# Substitutions in a nanobody against a Vitreoscilla winged-helix protein

The starting design is a 117-residue nanobody modelled against a winged helix-turn-helix domain-containing protein from Vitreoscilla sp., possibly just one of its domains. Structures and changes in binding are all predictions, never measurements.

Target sequence: MEQVCMNSNSNQASTSHTKAILAYMQQGHALTSLDALRLFGCLRLAARIADIKALGYPVHTRKIKVGGKTVAQYSLFSGE

Starting nanobody: QVQLQESGGGLVQAGGSLRLSCKASGIISSINVMTWYRQAPGKERELVALIFSGGRIQTVDSVKGRFTISRDNVQNTVYLEMNNLKPEDTAVYYCNAFDLDKLEAYWGQGTQVTVSS

Structure prediction before any mutation:
Amino acid sequence: MEQVCMNSNSNQASTSHTKAILAYMQQGHALTSLDALRLFGCLRLAARIADIKALGYPVHTRKIKVGGKTVAQYSLFSGE
Amino acid sequence: QVQLQESGGGLVQAGGSLRLSCKASGIISSINVMTWYRQAPGKERELVALIFSGGRIQTVDSVKGRFTISRDNVQNTVYLEMNNLKPEDTAVYYCNAFDLDKLEAYWGQGTQVTVSS
Repeated sequence: MEQVCMNSNSNQASTSHTKAILAYMQQGHALTSLDALRLFGCLRLAARIADIKALGYPVHTRKIKVGGKTVAQYSLFSGE
Repeated sequence: QVQLQESGGGLVQAGGSLRLSCKASGIISSINVMTWYRQAPGKERELVALIFSGGRIQTVDSVKGRFTISRDNVQNTVYLEMNNLKPEDTAVYYCNAFDLDKLEAYWGQGTQVTVSS
């Protein structure tokens, strides 16, 4: 069962998403906003990426096409 | 709280080798990944290699085959063996650890690696 996040306690949800997203990227994965929503229930990926950068981690941003739309994809590894 | 101390940097000629060390001390039980980063003058910090507590590693393509990350769990030390060094490897090398339980990042002070042509 997916963990329920209370909307009125955004600090706990954002801290939890930041941890999950950083750990996911450290495993070599890249992710888009849709991936973050699907995997972690995170609606504000760009804000969580900013939090990760504030911890000192550079994050690479790549524009990719998904279903004909251009979206941002984030990663820790500079594979391209 | 975790302290990281890098060592092993220095000046080396192109084609040479160095081994960097990062000793972790303090409360390290919840550190599950340790990473080497580097920052050349005028550039952003970049990831080089990482190692998980279980021993799985990842290395970026630009140094793959030349750099090897390893760890000694008894000494709580992570190593970066750097071979066939090139002038473009010149940078300050930083050790990083992340505590998943506390959401805290720890950075060492860095060690300078200079590769002369």

Numbering is sequential along each chain, with no antibody scheme. In CDR3, Leu100 and Leu103 rest against the target's helical Lys19, Phe98 against its Leu22 and Tyr57, and Asn96 hydrogen-bonds to that tyrosine. CDR2 residues Leu50, Phe52 and Gln58 cover the target's Gln26, Gln27 and Phe77. From the framework, Tyr37, Arg45 and Trp107 meet the target stretch from Leu55 to Pro58, while Leu47 touches its Phe77.

Each variant is built from and compared with the baseline, the best design so far.

## p.Asn96Leu

What happens when this CDR3 asparagine becomes leucine? The variant is strongly disfavored by the calculation. Asn96 both touches and hydrogen-bonds to the target's Tyr57, whereas leucine yields no reliable docked arrangement. The two side chains are similar in size, so the missing polar amide is a likely cause.

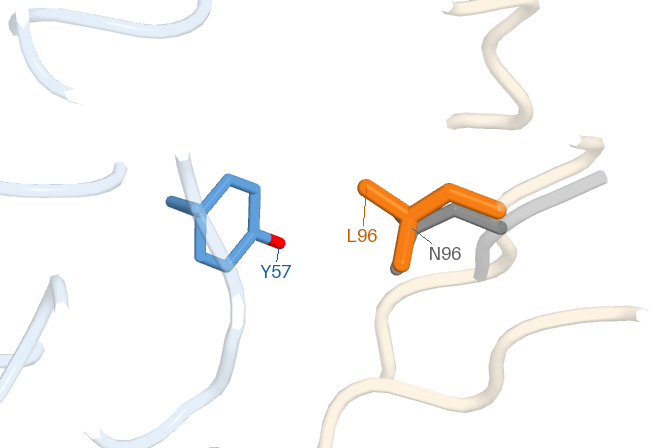
Position 96 in p.Asn96Leu beside target Tyr57, with the old side chain gray, the new one orange and the target blue. These views use one predicted model apiece and draw its polar contacts as dashes; some don't hold up in repeat predictions, and the text doesn't count them.

## p.Phe98Tyr

How does an added hydroxyl in CDR3 fare? It is predicted to impair binding severely. Phe98 lies against the target's Leu22 and Tyr57, but the tyrosine variant cannot be placed with confidence. This partly hydrophobic site may offer the hydroxyl too little room or no suitable partner.

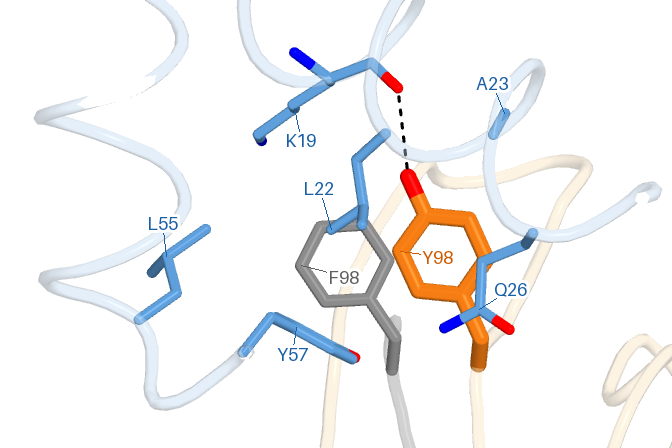
The p.Phe98Tyr substitution among target Lys19, Leu22, Gln26 and Tyr57.

## p.Gln58Arg

What does arginine do at this CDR2 position? It is predicted to improve binding, and the variant becomes the baseline. Like glutamine, it hydrogen-bonds to the backbone of target Gln27 and touches target Phe77. It also lies along Gln27 and Gly28, suggesting that its length helps cover the helix end, where exposed carbonyls suit a positive charge.

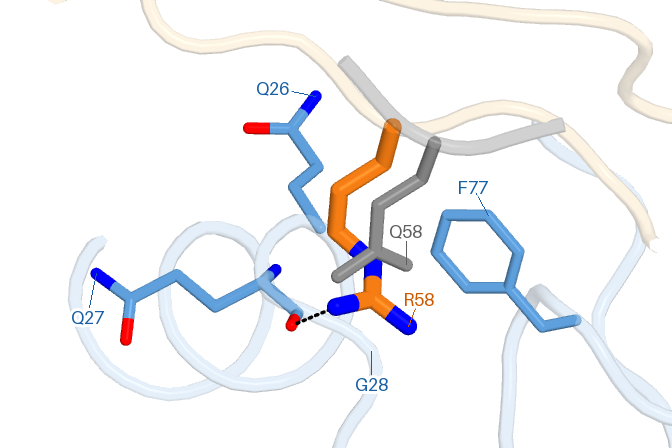
The p.Gln58Arg substitution near target Gln27, Gly28 and Phe77.

## p.Asn32Asp + p.Arg58Gln

What if glutamine returns alongside an aspartate in CDR1? Predicted binding is essentially unchanged, and the baseline stays. Gln58 keeps the hydrogen bond to target Gln27 but gives up arginine's extra packing. Neither residue at binder position 32 contacts the target consistently. Aspartate may offset the reversion, though the contacts do not show how.

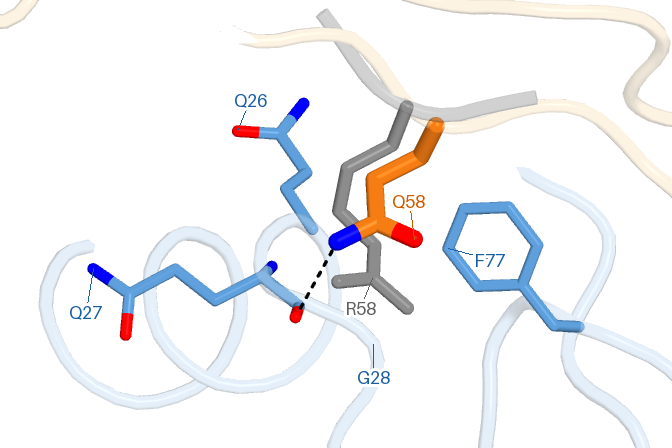
The p.Arg58Gln substitution near target Gln27, Gly28 and Phe77.

## p.Arg58Asn

How does a shorter amide compare with arginine? The variant is predicted to bind more weakly. Asn58 still touches target Phe77 but apparently cannot reach target Gln27 and Gly28, so both the hydrogen bond and the packing there disappear. Framework Arg45 also loses a hydrogen bond that the baseline makes to the backbone of target Gly56.

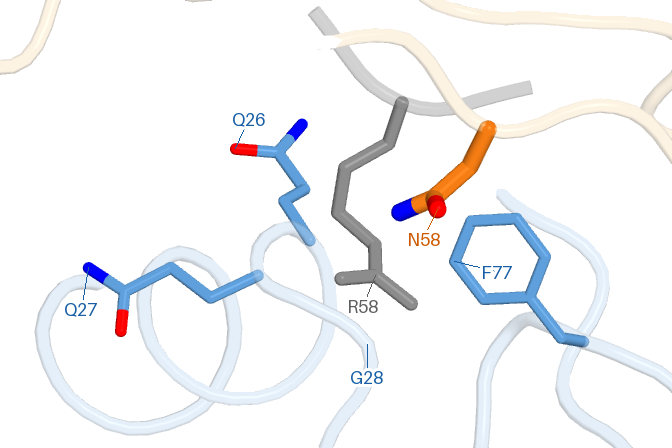
The p.Arg58Asn substitution with target Gln27, Gly28 and Phe77.

## p.Asn96Tyr + p.Phe98Tyr

What follows from two tyrosines in CDR3? The pair is computed to be highly unfavorable. The original residues both engage target Tyr57, and without them no dependable pose emerges. Tyr98 alone already has this effect, so little can be concluded about Tyr96.

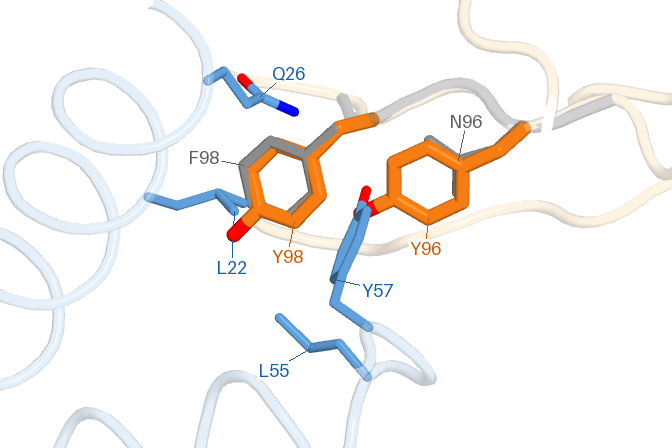
The p.Asn96Tyr + p.Phe98Tyr variant laid onto the earlier pose, near target Leu22, Gln26 and Tyr57.

## p.Lys102Arg

Does swapping one basic CDR3 residue for another matter? The calculation is about neutral, and Lys102 is retained. Neither side chain has a lasting contact with the target. Binder Arg45 again loses its bond to target Gly56, which suggests that this bond alone is not decisive.

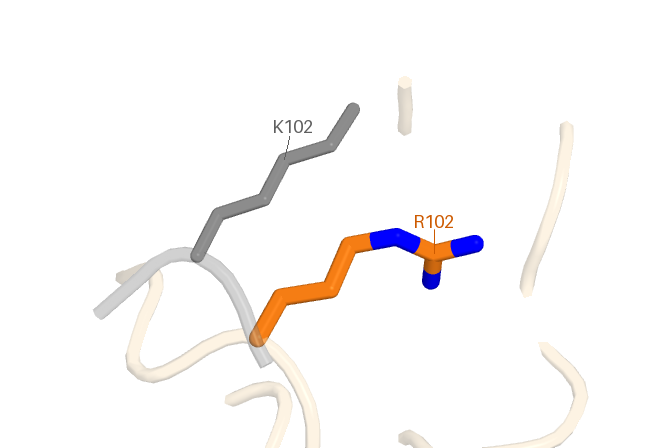
The p.Lys102Arg substitution, with no target residue close enough to draw.

## p.Asn96Phe

What about an aromatic ring at position 96? It is predicted to destabilize the complex greatly. Asparagine's hydrogen bond and packing with target Tyr57 give way to an uncertain pose. Phenylalanine, like leucine, lacks the amide that this site seems to need, and its bulk may add crowding.

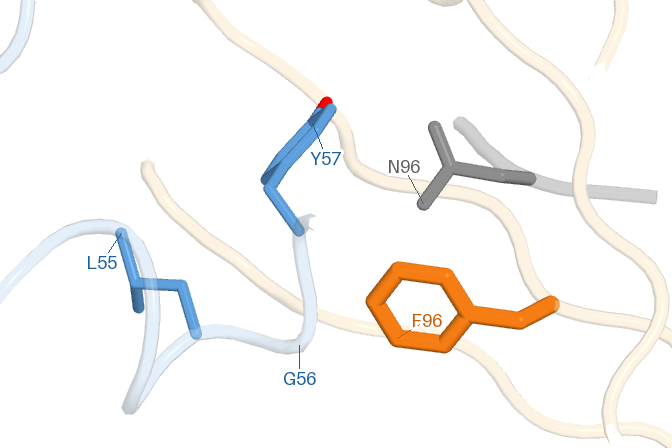
The p.Asn96Phe substitution beside target Leu55, Gly56 and Tyr57.

## p.Phe98Val

How does a smaller hydrophobic residue serve at position 98? The variant is predicted to bind far more weakly. Where phenylalanine meets target Leu22 and Tyr57, valine only grazes target Gln26. Binder Leu100 and Arg45 also lose their hydrogen bonds to target Lys19 and Gly56, respectively. The ring probably fills a space that helps seat the nanobody.

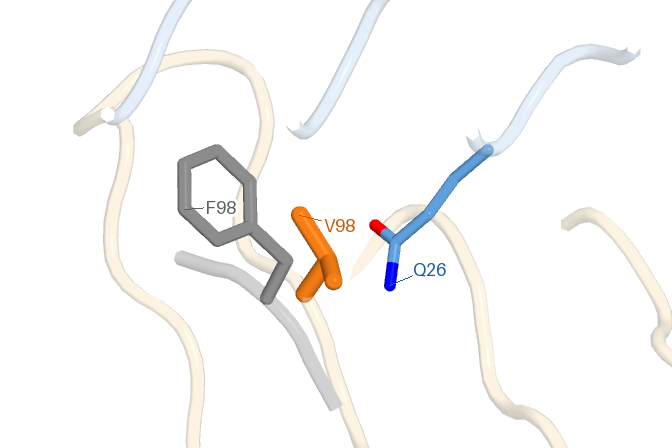
The p.Phe98Val substitution near target Gln26, with the old binder laid onto the new pose.

## p.Asn32Asp + p.Leu100Trp

What comes of pairing the CDR1 aspartate with a CDR3 tryptophan? The calculation favors this variant, and both substitutions enter the baseline. Leu100 hydrogen-bonds through its backbone to target Lys19; Trp100 instead packs against Lys19 and Ala23, and binder Phe98 gains contact with Lys19. Asp32 still has no regular target partner. A broad ring suits alanine and the nonpolar stem of lysine, but this pair cannot show which substitution is responsible.

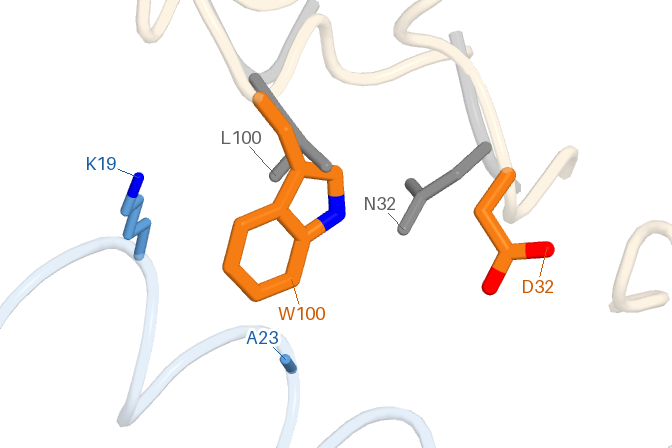
The p.Asn32Asp + p.Leu100Trp variant, with target Lys19 and Ala23.

## p.Asn96Tyr + p.Leu103Ile

How do tyrosine and isoleucine fare together in CDR3? They are heavily disfavored by the calculation. In the baseline, Asn96 bonds to target Tyr57 and Leu103 touches target Thr15 and Lys19; the variant has no trustworthy placement. Earlier results make losing Asn96 the likelier cause, but isoleucine's effect is not isolated.

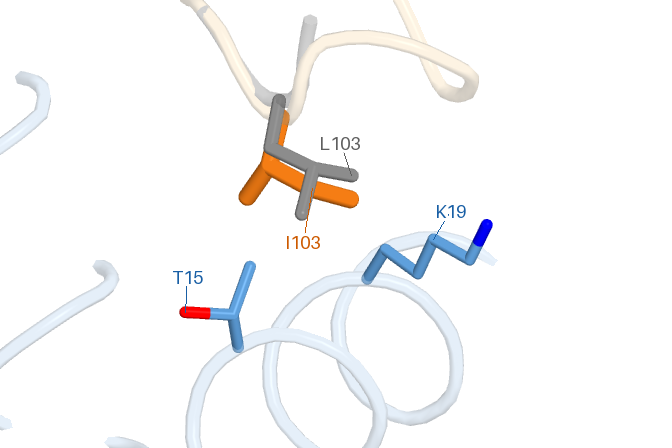
The p.Leu103Ile substitution near target Thr15 and Lys19, with the variant laid onto the earlier pose.

## p.Leu50Pro

What does proline do in CDR2? A large destabilization of the complex is predicted. Leu50 spans target Gln26 and Phe77, while proline reaches only Gln26. Binder Leu47 and Arg58 also leave Phe77, and binder Val33 leaves Gln26. New hydrogen bonds from framework Glu44 and Arg45 to target His60 do not compensate. The binder seems to shift, perhaps because proline fits poorly or distorts the backbone.

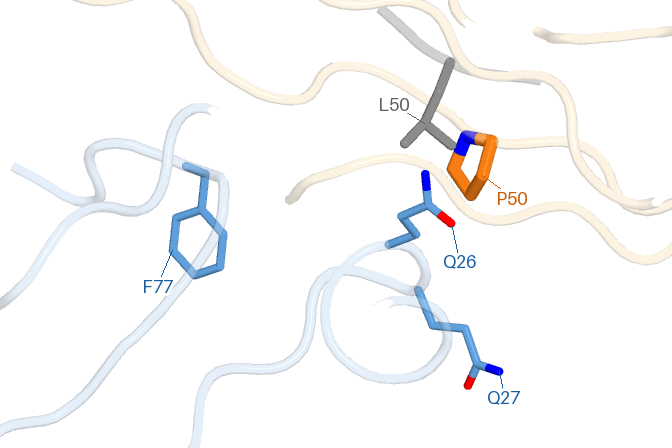
The p.Leu50Pro substitution with target Gln26, Gln27 and Phe77.

## p.Val33Phe

What happens when this CDR1 side chain grows? The substitution is computed to be very unfavorable. Val33 sits against target Gln26, and with phenylalanine the model settles on no convincing complex. There is probably too little space for a ring against this helix.

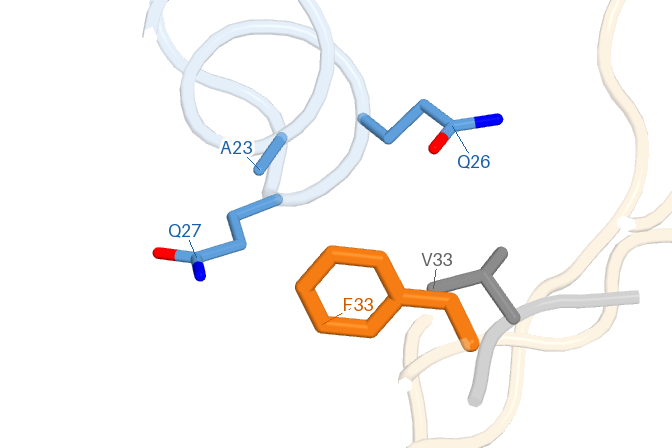
The p.Val33Phe substitution facing target Ala23, Gln26 and Gln27.

## p.Phe98Asp

How is an acid received at position 98? It is predicted to impair binding greatly. Phe98 in this baseline packs against target Lys19 and Leu22; aspartate trades that for hydrogen bonds to target Gln26 and Tyr57. Binder Trp100 and Leu103 gain contacts, while Val33, Tyr37 and Leu47 lose some. The new polar bonds apparently cannot repay the loss of the ring and the cost of burying a charge.

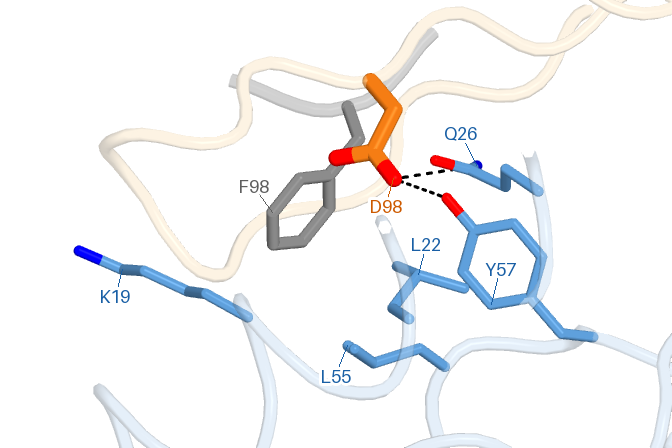
The p.Phe98Asp substitution among target Lys19, Leu22, Gln26 and Tyr57.

## p.Arg58Glu

What does reversing this CDR2 charge do? The variant is predicted to bind more weakly. Arg58, here without its earlier hydrogen bond, touches target Gln27, Gly28 and Phe77; glutamate misses Gly28. Binder Arg56 gains a bond to the Gln27 backbone, and binder Phe98 trades target Lys19 for Tyr57. Shorter reach may explain the result, as with asparagine, and negative charge may suit the helix end poorly.

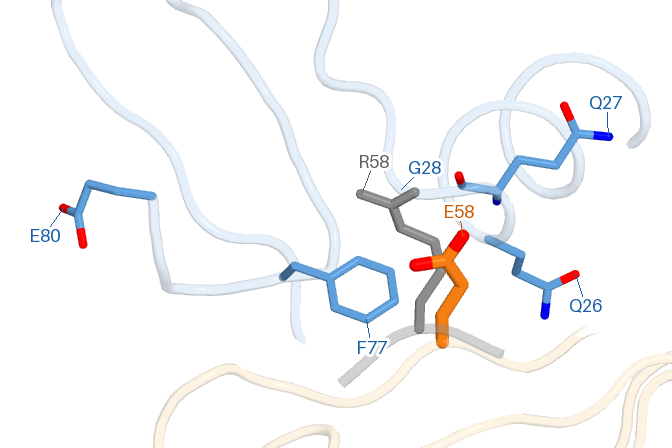
The p.Arg58Glu substitution with target Gln27, Gly28, Phe77 and Glu80.

## p.Leu50Met

How does methionine compare with leucine in CDR2? It is strongly disfavored by the calculation. Both residues touch target Gln26 and Phe77, and the only contact lost is between binder Leu47 and target Leu76. That hardly explains so large an effect, although leucine's branched shape may matter.

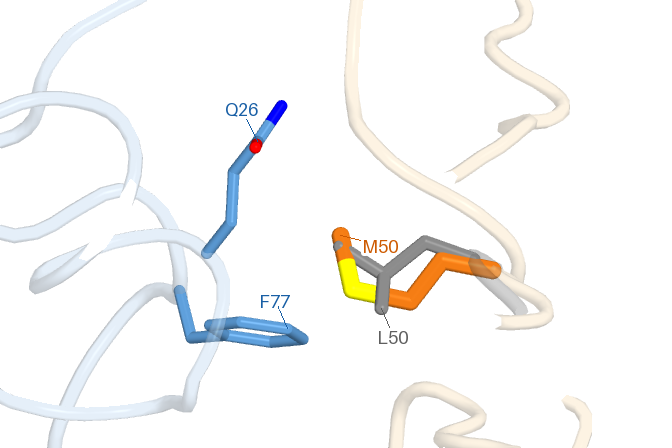
The p.Leu50Met substitution beside target Gln26 and Phe77.

## p.Asn96Gly + p.Phe98Glu

What results from glycine and glutamate together in CDR3? The combination is predicted to destabilize the complex severely. It removes the amide that bonds to target Tyr57 and the ring that lies on target Lys19 and Leu22, leaving the binding mode unresolved. Either loss could be enough.

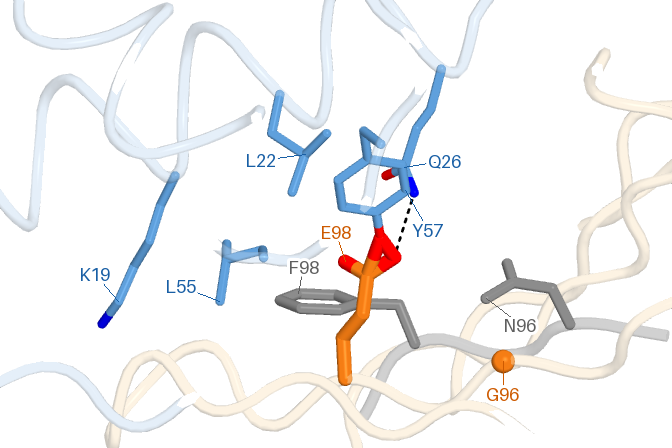
The p.Asn96Gly + p.Phe98Glu variant near target Lys19, Leu22 and Tyr57.

## p.Leu103Asn

What does a polar side chain do at CDR3 position 103? The variant is predicted to bind more tightly and becomes the baseline. Leucine touches target Thr15 and Lys19, asparagine only Thr15, and the backbone of binder Trp100 gains a hydrogen bond to Lys19. Asparagine may give the lysine room to make that bond while suiting the polar threonine.

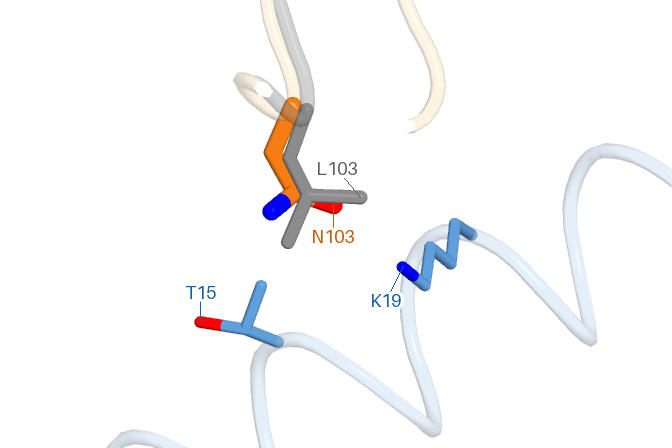
The p.Leu103Asn substitution next to target Thr15 and Lys19.

## p.Trp100Leu

What if position 100 reverts to leucine? Predicted binding hardly changes, so Trp100 stays. Leucine gives up the packing on target Lys19 and Ala23 but keeps the backbone hydrogen bond to Lys19. The ring seems dispensable in this setting, which cautions against crediting it for the earlier gain made together with Asp32.

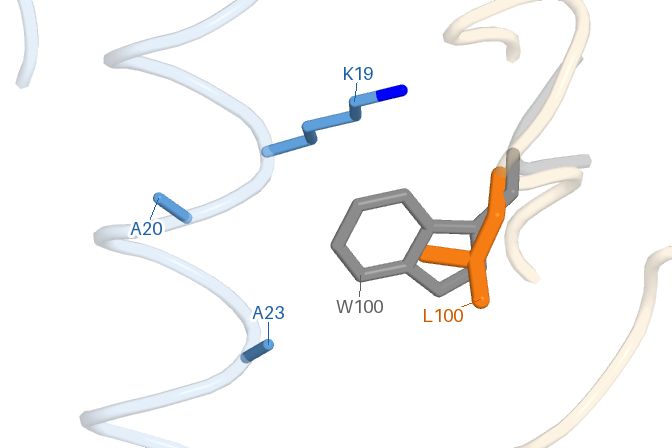
The p.Trp100Leu substitution near target Lys19, Ala20 and Ala23.

## The resulting design

The best design overall carries p.Asn32Asp + p.Gln58Arg + p.Leu100Trp + p.Leu103Asn. It is predicted to bind far more tightly than the start, with a confidently modelled interface.

Final nanobody: QVQLQESGGGLVQAGGSLRLSCKASGIISSIDVMTWYRQAPGKERELVALIFSGGRIRTVDSVKGRFTISRDNVQNTVYLEMNNLKPEDTAVYYCNAFDWDKNEAYWGQGTQVTVSS

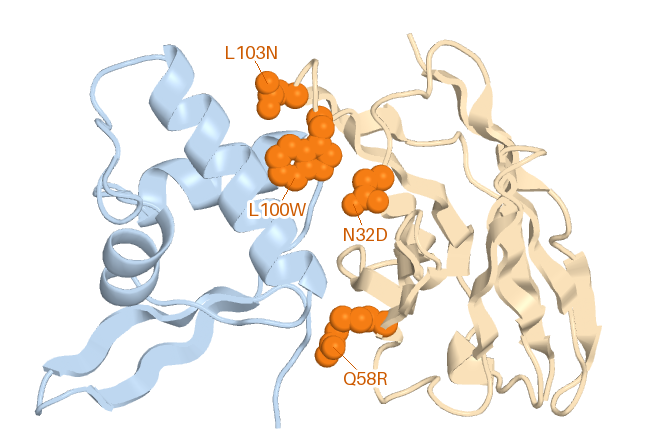
The whole final complex, with the target pale blue, the binder pale orange and side chains that differ from the start as orange spheres.

## What this target wants from a binder

The predictions favor a small polar amide, Asn96, against the target's Tyr57, and a plain aromatic ring, Phe98, against its Leu22 and Lys19. Framework Tyr37 and Trp107 surround the same tyrosine, though neither is varied here. Toward the target's Gln26 and Phe77, the preference is for compact, branched hydrophobic residues, with Val33 meeting the first and Leu50 spanning both.

At binder position 58, the calculation favors a long, positive arginine reaching target Gln27 and Gly28. Near target Thr15 and Lys19, it favors polar Asn103, accompanied by a backbone hydrogen bond from position 100, where tryptophan and leucine do about equally well. Binder position 102 accepts lysine or arginine, and any benefit of Asp32 remains unexplained by contacts.

The predictions argue against hydrophobic replacements for Asn96, a hydroxylated, smaller or acidic residue at 98, a bulky ring at 33, proline or methionine at 50, and asparagine or glutamate at 58.